The starting design was a 65-residue minibinder against a GNAT-family acetyltransferase from Reinekea.

Target: MDLELVKATEEGKREIWDLFVPEMKPHVDRIWGWEDGWQINEFNRRYFKLNTSFIVFSNQKLGYVQYSLNEGDTYLNMVILGPAQQGKGLGKKVLRLIQNLQPDKPLKLRCFHVNVRALRFYEVNGFHIIESDDNFVLLQRDT

Starting design: RKLFDLSTKEDQQDYLLENGFSEKQIKELFDKLNMNEEHYPSDMLYRSYMKVKALVEKKRKELKQ

The binder's third helix lay across target W32, W38, F112 and F136 and formed salt bridges with target E35 and D133. The preceding loop reached target Y75 and R110, while the N-terminal loop ran beside target G37, W38 and N41. Nothing was assayed; all structures and effects on binding were predicted by a model. Each trial modified the baseline, the best design up to that point.

## Trial 1: M50E

M50 in helix 3 rested against target W32. As a result of M50E, much affinity was predicted to be lost. No reliable pose emerged, possibly because a carboxylate made a poor partner for the indole ring.

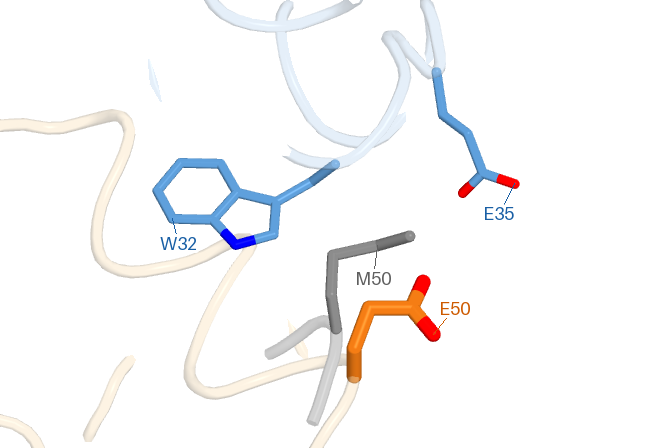
M50E is shown with target W32 and E35, with the old side chain in gray, the new one in orange and target residues in blue. Each close-up shows one of several predicted models, with close polar atoms joined by dashes; a bond that most other predictions lack is treated as absent in the text.

## Trial 2: Y49L

Y49L replaced a helix 3 tyrosine that hydrogen-bonded to target E35 and lay against both it and W38. The predicted binding outlook was strongly negative, and the binder could not be placed with confidence. Leucine offered neither a hydrogen-bond donor nor an aromatic ring, and either loss may have mattered.

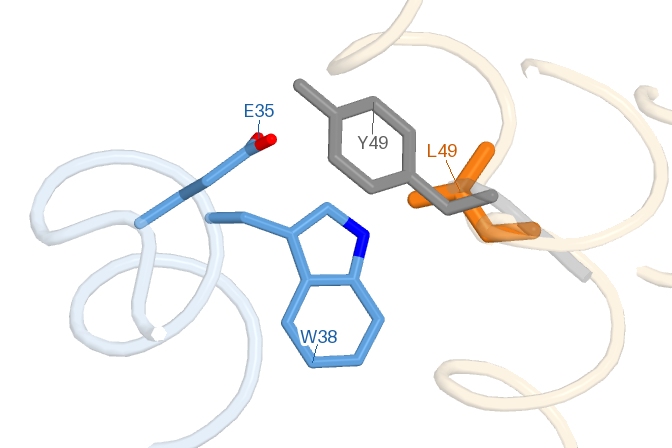
Y49L is shown with target E35 and W38.

## Trial 3: P41D

P41, just before helix 3, touched target Y75 and R110. The P41D variant's predicted affinity rose above the baseline, and the substitution was kept. Aspartate hydrogen-bonded to target Y75, and binder H39 gained contacts with target N70, Y75 and R110, although binder F4 disengaged. Better anchoring of the loop before helix 3 probably outweighed that loss.

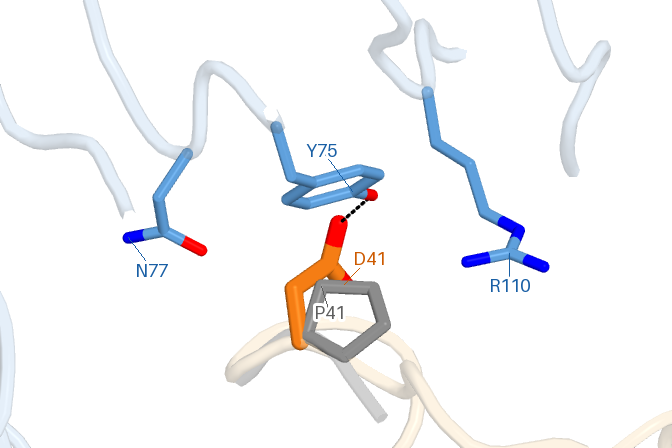
P41D is shown with target Y75, N77 and R110.

## Trial 4: K53H

K53 in helix 3 formed a salt bridge with target E35. With K53H, modelled affinity fell sharply and no dependable pose was found. Histidine, shorter and mostly uncharged, presumably could not sustain the ion pair.

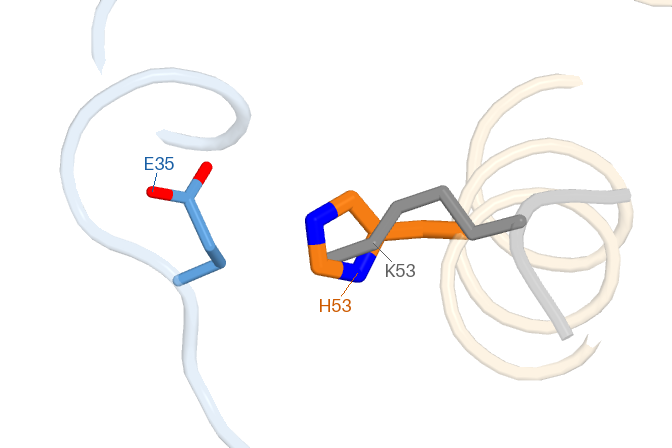
K53H is shown with target E35.

## Trial 5: S42M and M50A

Both substitutions lay in helix 3, where S42 hydrogen-bonded to target E42 and R46, and M50 met target W32. The computed binding outlook was strongly negative, with the binder's placement uncertain. Lost packing on target W32 would agree with trial 1, but the two effects were not separated.

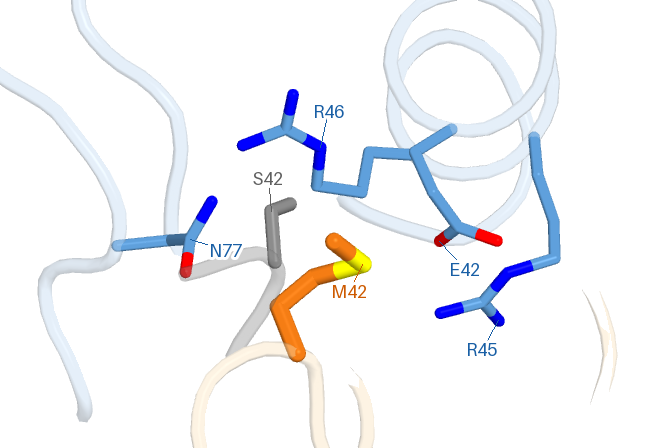
S42M is shown with target E42, R45, R46 and N77.

## Trial 6: Y46F and K53Y

In helix 3, Y46 sat among target V28, W32 and W38 and hydrogen-bonded to the target backbone at G33 and E35, while K53 paired with target E35. The Y46F/K53Y variant's predicted affinity sank far below the baseline, without a trustworthy pose. Given trial 4, losing the lysine could have sufficed, leaving the Y46 hydroxyl's role unresolved.

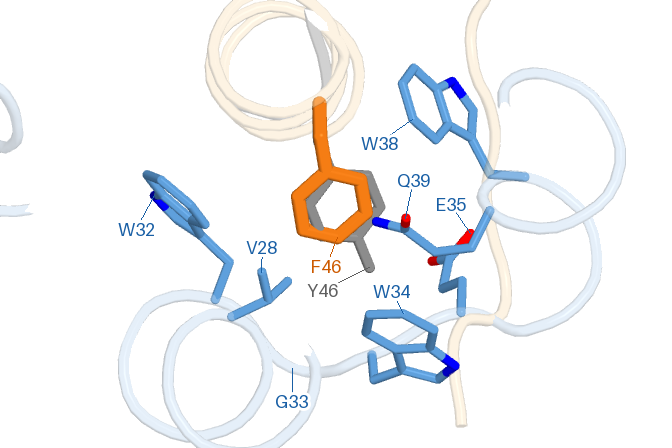
Y46F, laid onto the earlier design's pose, is shown with target V28, W32, G33, E35 and W38.

## Trial 7: F4E and D43M

Binder loop residue F4 had no stable contact, and D43 in helix 3 lay against target F112 and F136. As a result of F4E and D43M, affinity was predicted to be gained, and both were kept. E4 met target G37 and W38 and bonded through its backbone to target N41, while M43 additionally reached target F20, M24 and V28. Removing a charge from this hydrophobic patch plausibly helped, as may the re-engaged loop.

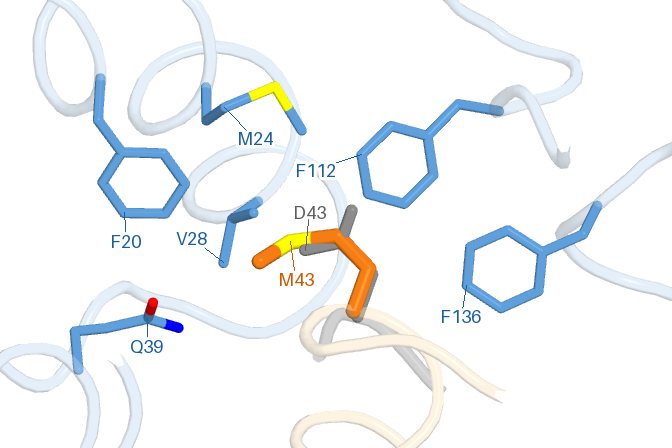
D43M is shown with target F20, M24, V28, F112 and F136.

## Trial 8: D5I and D41G

D5I and D41G replaced binder loop aspartates that hydrogen-bonded to target N41 and Y75, respectively. The predicted binding outlook was negative. I5 found no lasting partner, G41 only grazed the target, and binder E4 lost hold of target G37 and N41. Weaker anchoring of either loop could explain the decline.

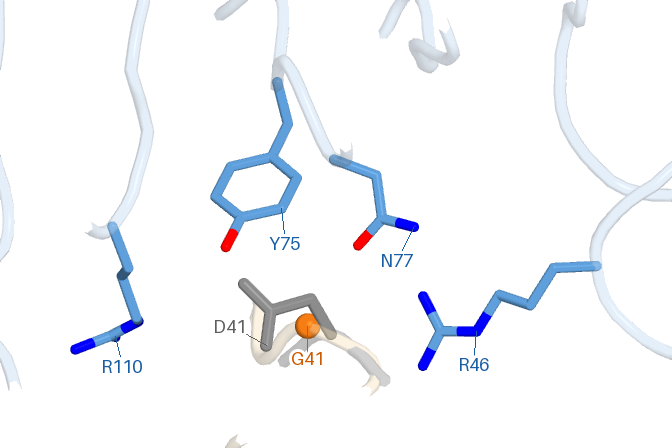
D41G is shown with target R46, Y75, N77 and R110.

## Trial 9: S7V and Y40I

In the binder's loops, S7 touched target E42 and Y40 brushed target R110. The S7V/Y40I variant's computed affinity rose above the baseline, and both substitutions were carried forward. V7 nestled against target W38, N41 and E42, whereas I40 remained marginal. Valine's broader packing offered a likely explanation, although neither substitution was tested alone.

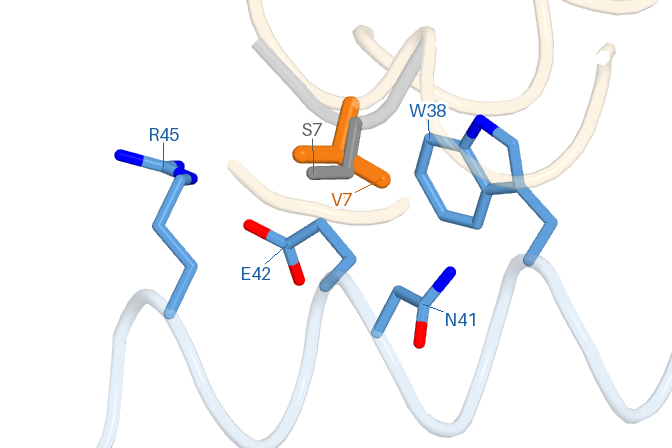
S7V is shown with target W38, N41, E42 and R45.

## Trial 10: E4Y and Y49H

Binder loop residue E4 contacted target G37 and N41, and Y49 in helix 3 engaged target E35 and W38. With E4Y and Y49H, affinity was predicted to be lost. Y4 added packing on target W38, and H49 hydrogen-bonded to target E35 and W38 but no longer lay against E35. These contacts did not clearly explain the loss, though trial 2 also suggested a preference for tyrosine at position 49.

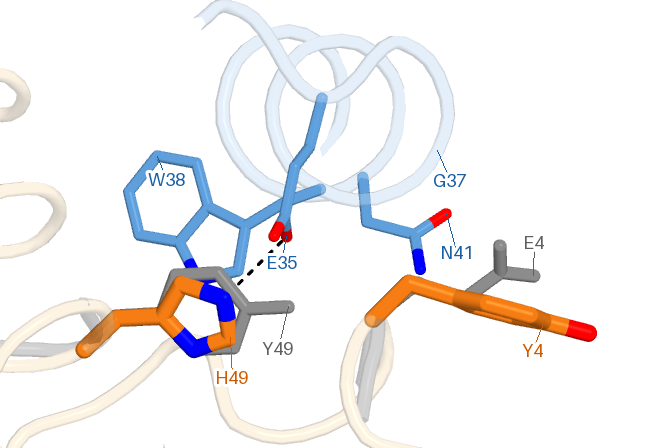
E4Y and Y49H are shown with target E35, G37, W38 and N41.

## Trial 11: M43A

M43A shortened a helix 3 side chain that touched target M24, F112 and F136. The modelled binding outlook was neutral, and the baseline stood. Alanine still met both phenylalanines, suggesting that any benefit at this position in trial 7 came more from removing aspartate than from methionine's reach.

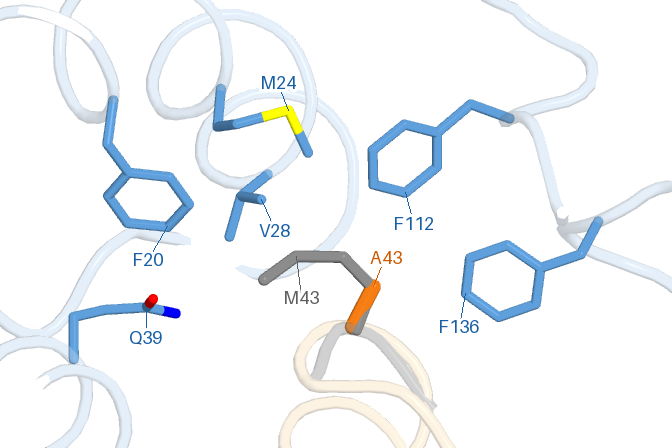
M43A is shown with target F20, M24, V28, F112 and F136.

## Trial 12: S42N and Y46L

In helix 3, S42 bonded to target E42 and R46, and Y46 to the target backbone. The S42N/Y46L variant's predicted affinity stayed about level with the baseline, which was retained. N42 touched target R46 and bonded to target N77, while L46 lost the backbone bonds but still met target V28, W32 and W38. Hydrophobic packing may have sufficed at position 46, although a new salt bridge from binder D41 to target R110 could have compensated.

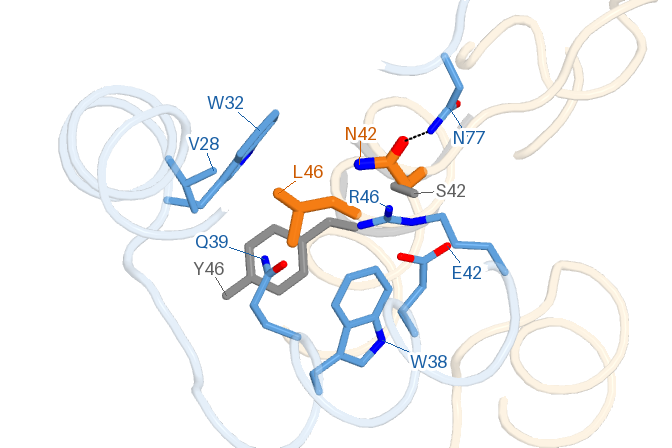
Y46L and S42N are shown with target V28, W32, W38, E42, R46 and N77.

## Trial 13: S42Y and R47H

In helix 3, S42 bonded to target E42 and R46, while R47 lay on target W32 and F136, paired with D133 and bonded to N135. As a result of S42Y and R47H, predicted affinity was neither gained nor lost, and the pair was not kept. Y42 spread to target F20, M24, W38 and Q39, and H47 retained arginine's contacts except the salt bridge. Either that bridge was dispensable or the added packing offset its loss.

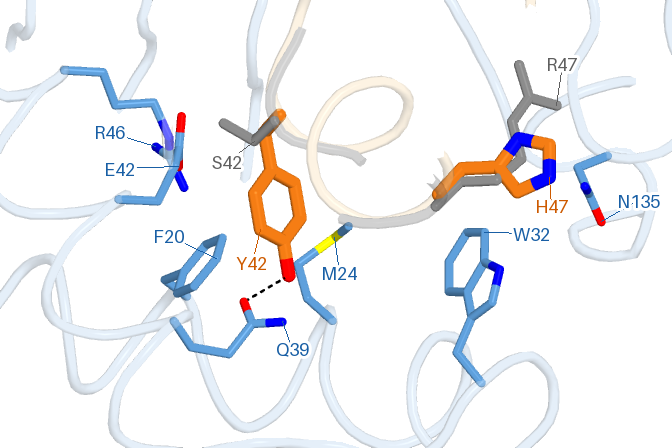
S42Y and R47H are shown with target F20, M24, W32, Q39, E42, R46 and N135.

## Trial 14: V7G

V7G removed a binder loop side chain that touched target W38, N41 and E42. The computed binding outlook was neutral, and valine stayed. Glycine only skimmed the target, while binder I40 and D41 gained contacts with target R46 and Y75, respectively. Valine's packing thus appeared inessential, leaving the gain in trial 9 unexplained.

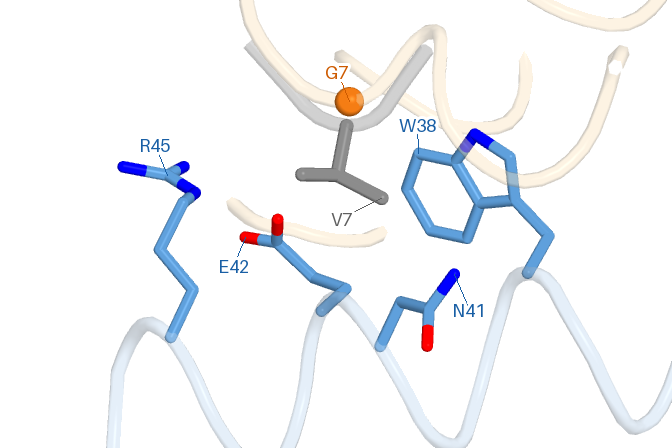
V7G is shown with target W38, N41, E42 and R45.

## Trial 15: L6E and R47G

Binder loop residue L6 bonded through its backbone to target W38, and R47 in helix 3 engaged target W32, D133, N135 and F136. The L6E/R47G variant's predicted affinity sank far below the baseline. E6 made no persistent contact, and G47 scarcely reached target W32. Unlike histidine, glycine gave up the packing at position 47 and may have loosened the helix, but L6E could also have contributed.

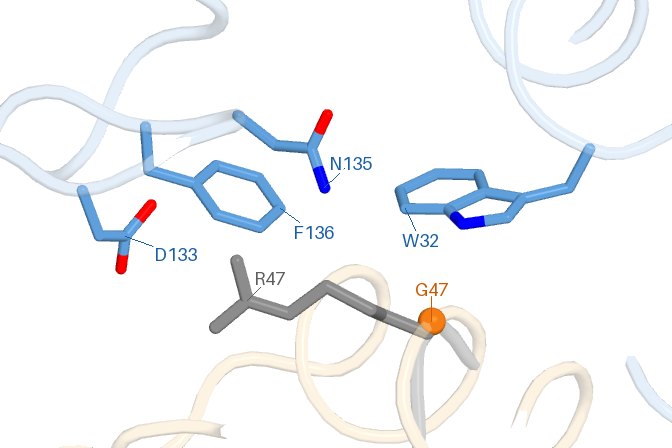
R47G is shown with target W32, D133, N135 and F136.

## Trial 16: D41I and M50Y

Binder loop residue D41 bonded to target Y75, and M50 in helix 3 rested on target W32. With D41I and M50Y, modelled affinity declined. I41 traded the hydrogen bond for packing on target Y75, R110 and F136, while Y50 still met target W32. The missing bond or a poorer fit of the bulky ring may have been responsible.

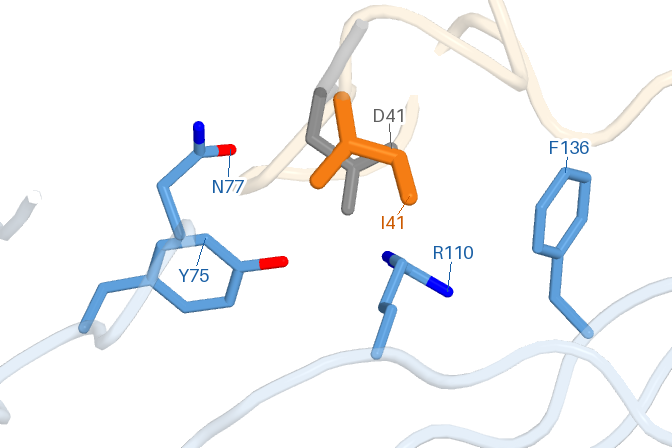
D41I is shown with target Y75, N77, R110 and F136.

## Trial 17: L3W and L45Q

L3W altered a binder loop residue that grazed target W38, and L45Q a helix 3 residue set against that same tryptophan. The predicted binding outlook was neutral, and neither was kept. W3 remained peripheral, while Q45 preserved the packing and bonded to target E42, R45 and R46. The new bonds perhaps only repaid the cost of displacing water.

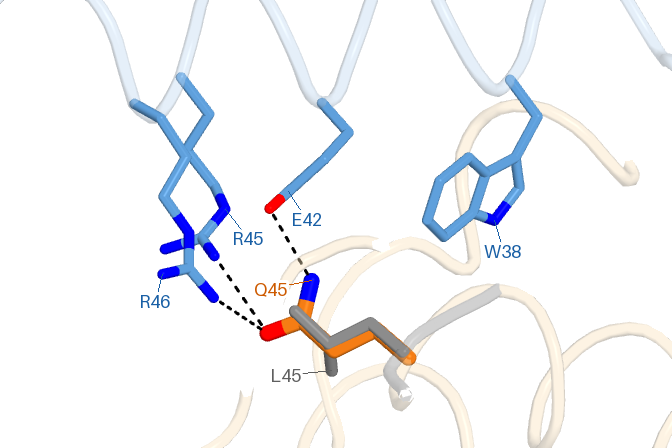
L45Q is shown with target W38, E42, R45 and R46.

## Final design and target preferences

The best design carried F4E, S7V, Y40I, P41D and D43M. Its predicted binding was far better than that of the start, and its interface was modelled with confidence.

Final design: RKLEDLVTKEDQQDYLLENGFSEKQIKELFDKLNMNEEHIDSMMLYRSYMKVKALVEKKRKELKQ

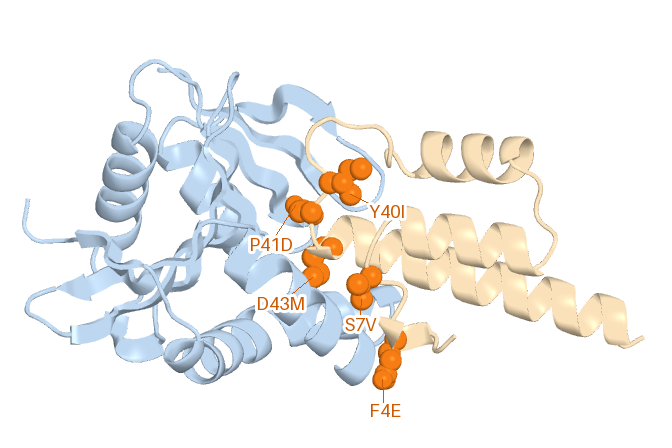
The final complex is shown with the target in pale blue, the binder in pale orange and side chains that differ from the start as orange spheres.

The predictions favored an interface carried by binder helix 3, with tyrosine at 49 against target E35 and W38, methionine at 50 on target W32, and lysine at 53 paired with target E35. They also favored aspartate at 41, bonded to target Y75. A small or large nonpolar side chain served at 43, and paired substitutions suggested a sizeable hydrophobic residue at 46 and one able to pack and hydrogen-bond at 47. Binder positions 3, 7, 42 and 45 appeared more permissive. The clearest changes to avoid were Y49L, M50E and K53H, while glycine at 41 or 47 was suspect on paired evidence only.